# A helical minibinder against the toxin YoeB

The target is the toxin YoeB from Bacteroidota, possibly a single domain of it. Its site combines hydrophobic strand residues with surrounding loops rich in charged and polar side chains.

Target sequence: MAKQIVWSARAHTDRKHILEYWANRNRSKTYSRKLNRLFNEAVQLVAIHPKIGKKTSKEHTRIKIVRDYFVIYEETESEIHILTIWNSHQDPENLEWEF

Starting binder, 86 residues: KIKVSEAKLALMRRLLERAGFGGADFLVRWLENAEDQAEFDRAADAINRFLNRQFMRGKLTLSEFDELHDVMFDIFFDNRRELARQ

The two are predicted to dock like this:
Amino acid sequence: MAKQIVWSARAHTDRKHILEYWANRNRSKTYSRKLNRLFNEAVQLVAIHPKIGKKTSKEHTRIKIVRDYFVIYEETESEIHILTIWNSHQDPENLEWEF
Amino acid sequence: KIKVSEAKLALMRRLLERAGFGGADFLVRWLENAEDQAEFDRAADAINRFLNRQFMRGKLTLSEFDELHDVMFDIFFDNRRELARQ
């Protein structure tokens, strides 16, 4: 059974900003819609297979790569909490999680 | 041309062969020979999607998937660290 997905306020904001960035940059929503589908697919995969993401230094927290982004999530007994979507082109030294 | 650790590529190939996926070598070769960042990113995405699919189909055990995924993630992260230096 798939665990319930819960988007944190931070992750919801990150997703919105990412999709807006591409829509504005490309002056088209085509890539933003594709990327949004990829985020949804990744999150559904994690809901079914929570341990498919790479372990981090923080217990129960894992990373799933989606294109240029790290979808960082935490597994609980009944839920998957999407903590943030991090842009992999940012300086890796600013990433809060080690692995 | 995008620099990728030869040792990590060799490990990736060895793990794929051990898991019965020697035929997927063309994906590793694509990553190895990537001419620019866009091509590297496409090849990396293709490898990740391949691993996810084979794991979901039951063709990779969790242990095999973890080993392959760890190597691929390290290659990807090495690339991002190198980009940050440029």

YoeB's strands present I63, K64, I65 and F70, and its loops add K51 to K54, R67, D68, S88 and H89. The binder lays helices 3 and 4 across this surface. All structures and outcomes here come from computation, not experiment. Each step makes one binder mutation in the reference, the best design so far, which is replaced only when computed binding goes up.

## The aromatic side chains of helices 3 and 4

F77Y adds a hydroxyl to a helix 4 ring that nestles among YoeB's F70, P92, L95 and F99. Computed binding goes down. The variant cannot be placed reliably on the target, but a polar group is probably costly in such greasy surroundings.

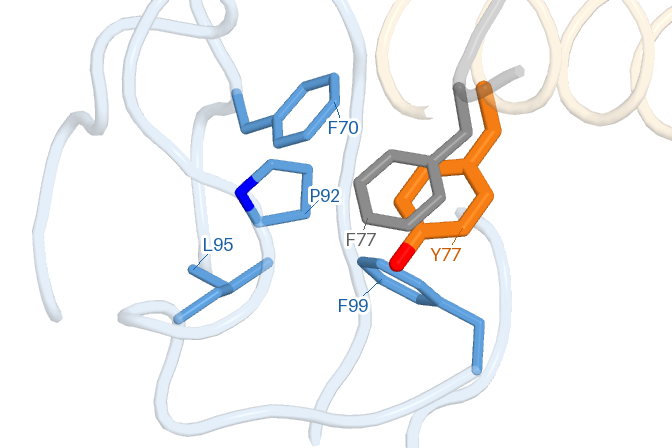
F77Y beside target F70, P92, L95 and F99, with the old side chain gray, the new one orange and target residues blue. The close-ups each come from a single predicted structure, whose polar contacts are dashed; some don't hold up in repeat predictions, and the text doesn't count them.

On helix 3, F55P replaces a ring lying against the target's H49 and I52. This lowers computed binding and leaves the complex uncertain. Proline removes the ring and tends to disrupt helices, and either could be responsible.

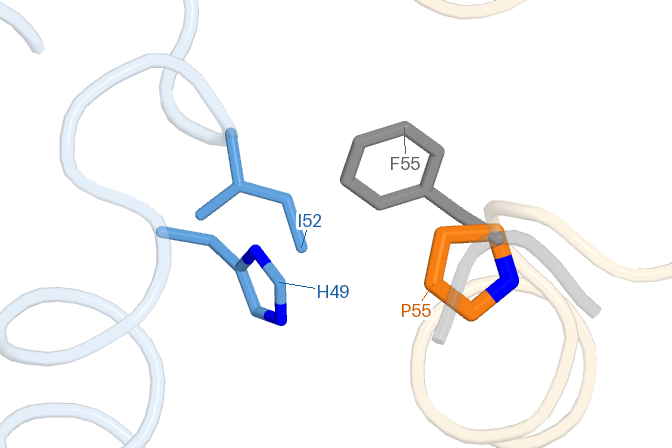
F55P overlaid on the reference pose, with target H49 and I52.

F65Y modifies a helix 4 residue that also rests on YoeB's I52. Computed binding is essentially unchanged, so phenylalanine stays. Tyrosine preserves the packing and hydrogen bonds to the target's K64, a bond that may only repay the cost of taking water off both groups.

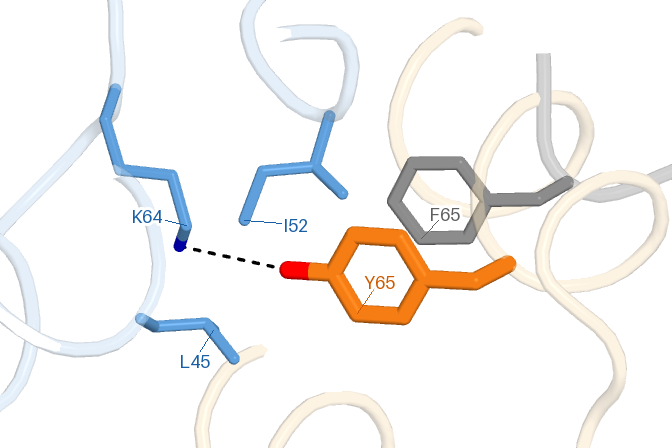
F65Y with target L45, I52 and K64.

F73I puts a smaller, branched side chain where the ring meets the target's K54, I63, I65, F70 and F99. Computed binding falls, and no dependable arrangement emerges. Isoleucine presumably cannot span this broad patch, hydrophobic though it is.

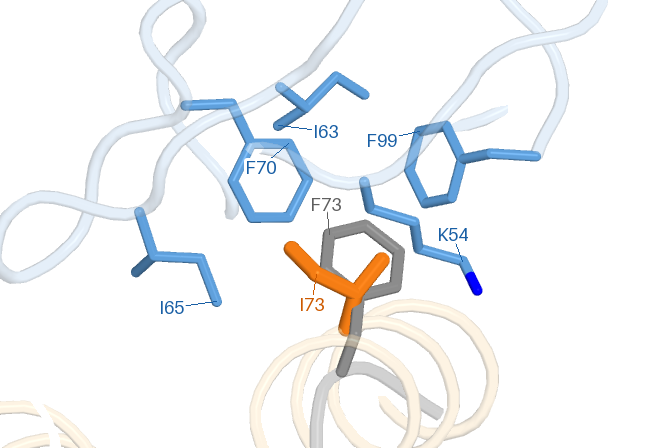
F73I among target K54, I63, I65, F70 and F99.

## Along the target's K51 and H89 loops

D66Q neutralizes and lengthens a helix 4 residue that only grazes YoeB's K51. Computed binding goes up sharply, and this variant becomes the reference. Glutamine lies against that lysine and hydrogen bonds to its backbone, suggesting that reach and an amide donor suit this loop. Elsewhere, binder F55, L62 and H69 gain packing with target L45, I52 and K64 respectively, while binder D70 loses its salt bridge to target K54.

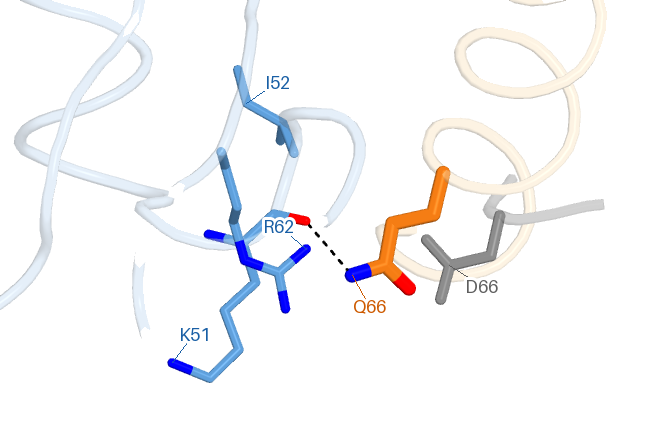
D66Q with target K51, I52 and R62.

Near the end of helix 4, L83E places a charge where leucine has no lasting contact with the target. The result is a large drop in computed binding. Glutamate hydrogen bonds to YoeB's H89, but binder F77 comes away from target F70 and L95. The new bond may not compensate for that lost packing.

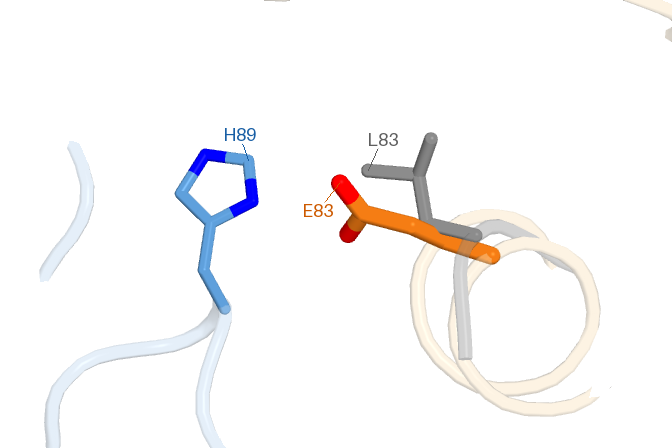
L83E with target H89.

Q37D alters a helix 3 residue that likewise has no consistent partner on YoeB. Computed binding goes down steeply. With no trustworthy model of the complex, contacts cannot explain why.

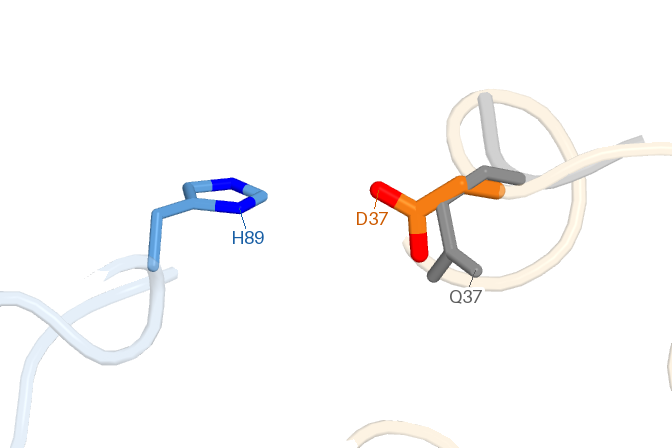
Q37D overlaid on the reference pose, with target H89.

Q66W swaps the glutamine holding the backbone of YoeB's K51 for a bulky indole. Computed binding comes out far lower. Tryptophan leans on the target's K55 instead, and binder H69 loses its packing with target K64. Binder D70 regains its salt bridge, as in the aspartate version, which suggests that glutamine's fit against the loop matters more than this ion pair.

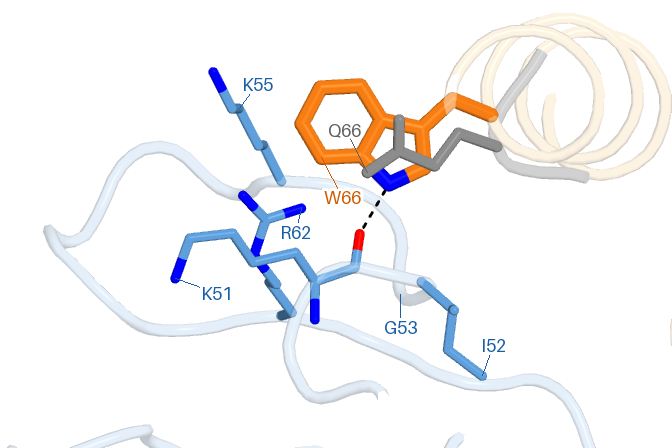
Q66W with target K51, I52, G53, K55 and R62.

In mid helix 4, D70P replaces a residue resting against YoeB's K54. Computed binding drops heavily. Proline keeps that contact, but binder Q66 and H69 lose packing with target K51 and K64, as might be expected if the helix distorts.

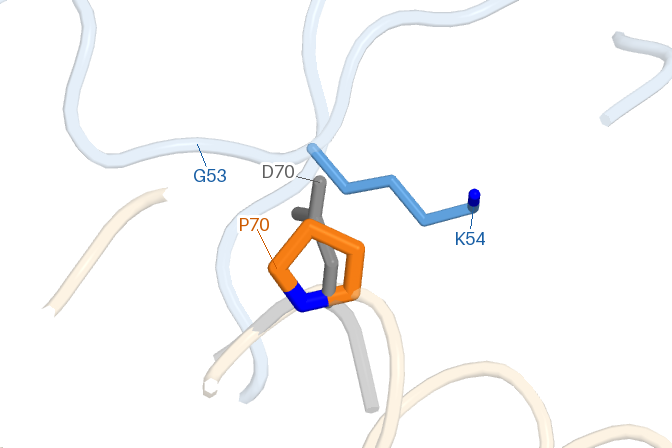
D70P with target G53 and K54.

A84L enlarges a small side chain that touches the target's P92. Computed binding goes down. Leucine meets YoeB's D91 instead, and although some packing appears elsewhere, binder F77 leaves target L95 and binder R80 loses its hydrogen bond to target H89. The added bulk may nudge this end of the helix out of position.

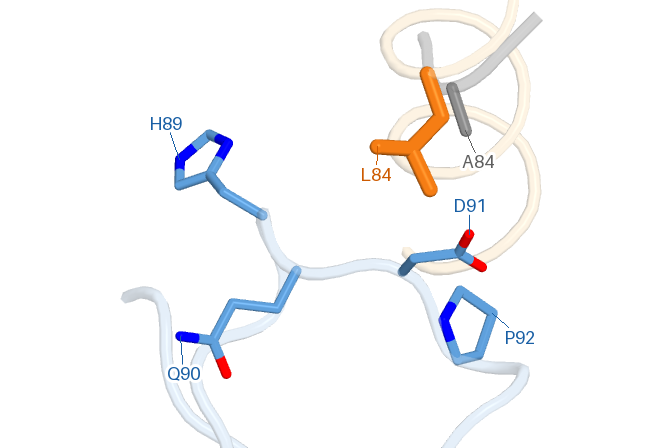
A84L with target H89, Q90, D91 and P92.

S63E changes a serine early in helix 4 that makes no persistent contact with YoeB. Computed binding rises, and E63 joins Q66 in the reference. Glutamate finds no steady partner either, and binder Q66 actually loses packing with target K51, so the contacts do not account for the gain. A more stable helix or long-range attraction to the target's lysines is plausible.

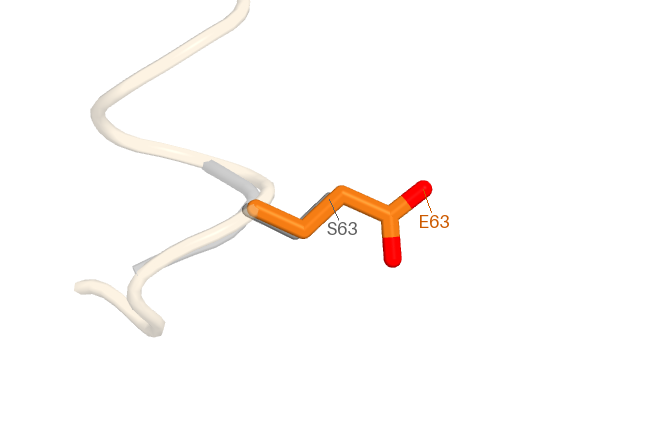
S63E, with no target residue near enough to show.

## Across the target's strands and flanking loops

F76I trims a helix 4 ring that sits against YoeB's F70 and S88. Computed binding goes up, and the mutation is carried forward. Isoleucine contacts target I65 and F70. On helix 3, binder Q37 and D41 now reach target H89 and binder N48 meets target I65, though binder A84 leaves target P92. The smaller side chain may let helix 3 settle closer.

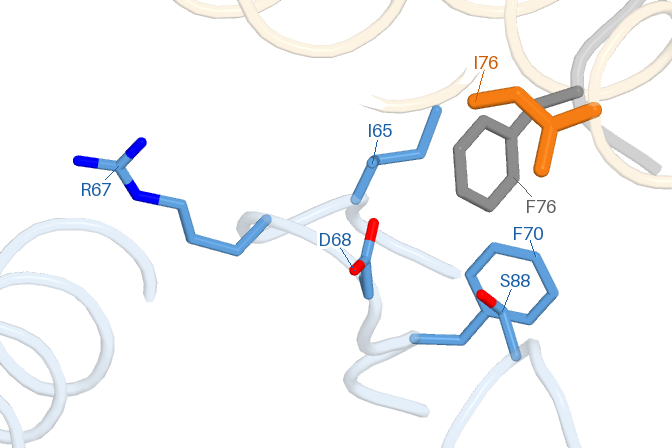
F76I with target I65, R67, D68, F70 and S88.

F55H substitutes a smaller, polar ring for one that now covers the target's L45, H49 and I52. Computed binding declines. Histidine merely brushes those residues, and binder M56 loses contact with target L45. Together with the proline result, this points to a need for a large nonpolar surface here.

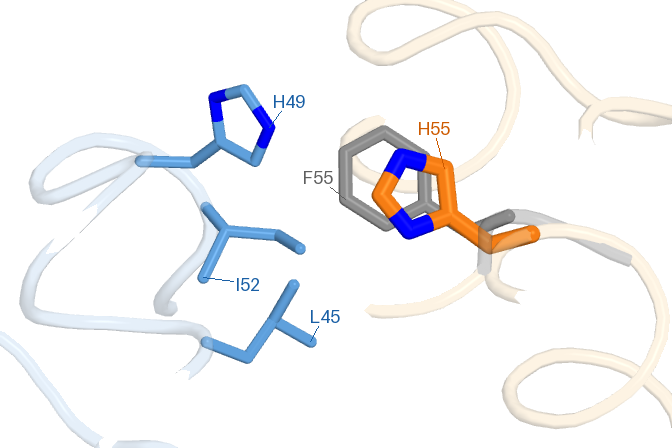
F55H with target L45, H49 and I52.

F65D exchanges the ring on YoeB's I52 for a short acid. A steep fall in computed binding follows. Aspartate still touches that isoleucine, but binder H69 slips off target G53 and K64, and binder N48 off target I65. Since tyrosine is tolerated, the likely trouble is lost aromatic bulk or a charge against a hydrophobic residue.

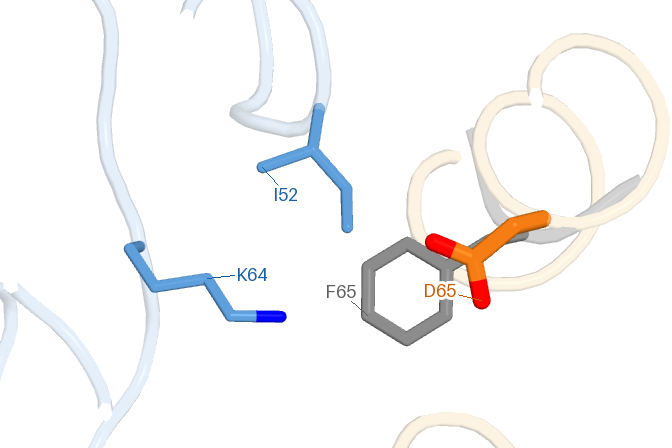
F65D with target I52 and K64.

R80D reverses the charge of a residue that forms a salt bridge with the target's D68 and hydrogen bonds to its S88 and H89. Computed binding goes down a long way, and the binder has no well-defined placement. Aspartate is probably too short for this network and may be repelled by YoeB's D68.

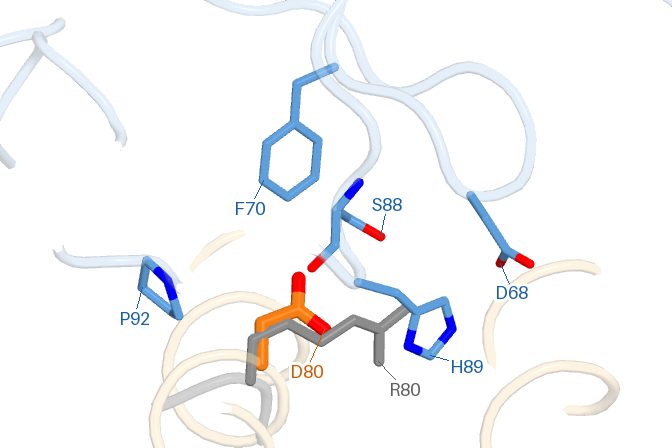
R80D overlaid on the reference pose, with target D68, F70, S88, H89 and P92.

H69Y enlarges a ring that lies on YoeB's G53, K64 and I65 and hydrogen bonds to the I65 backbone. Computed binding holds about level, and the reference keeps histidine. Tyrosine retains those contacts, adding packing with target K54 and a hydrogen bond to target K64. Losses elsewhere, including binder I76 against target I65, may offset the gains.

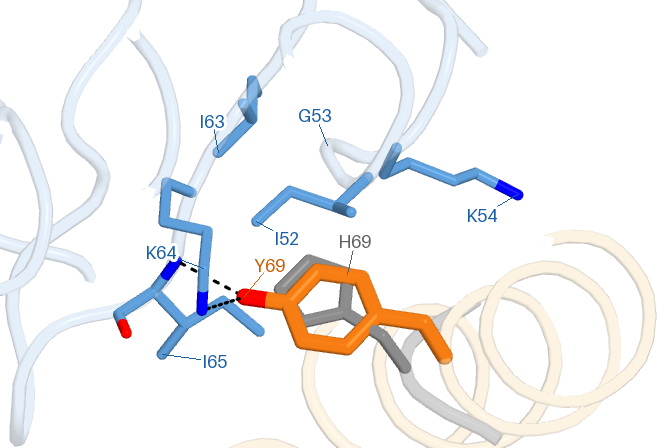
H69Y with target I52, G53, K54, I63, K64 and I65.

## The interface as a whole

The best design carries S63E/D66Q/F76I, with computed binding far above the start and a confidently predicted interface.

Final sequence: KIKVSEAKLALMRRLLERAGFGGADFLVRWLENAEDQAEFDRAADAINRFLNRQFMRGKLTLEEFQELHDVMFDIIFDNRRELARQ

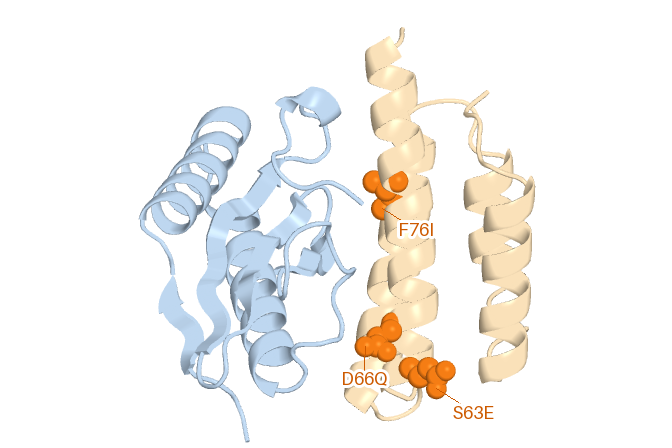
The final complex, with YoeB pale blue, the binder pale orange and the side chains that differ from the start as orange spheres.

The predictions favor a binder that covers YoeB's hydrophobic patches with rings: phenylalanine at 73 over the strands, at 77 against target P92, L95 and F99, and at 55 beside target L45 and I52, with phenylalanine or tyrosine at 65. At binder position 76, the more compact isoleucine is preferred.

Around this core, they favor polar side chains long enough to reach the loops: glutamine at 66 for the target's K51 backbone, and arginine at 80 for its D68, S88 and H89. Histidine and tyrosine serve about equally at 69, and glutamate helps at 63 without steady contact.

They disfavor proline at binder positions 55 and 70, more polar rings at 55 and 77, a smaller side chain at 73, tryptophan at 66, leucine at 84, and the acidic residues tried at 37, 65, 80 and 83. An added hydrogen bond does not by itself raise predicted affinity, so each should be weighed against the packing it disturbs.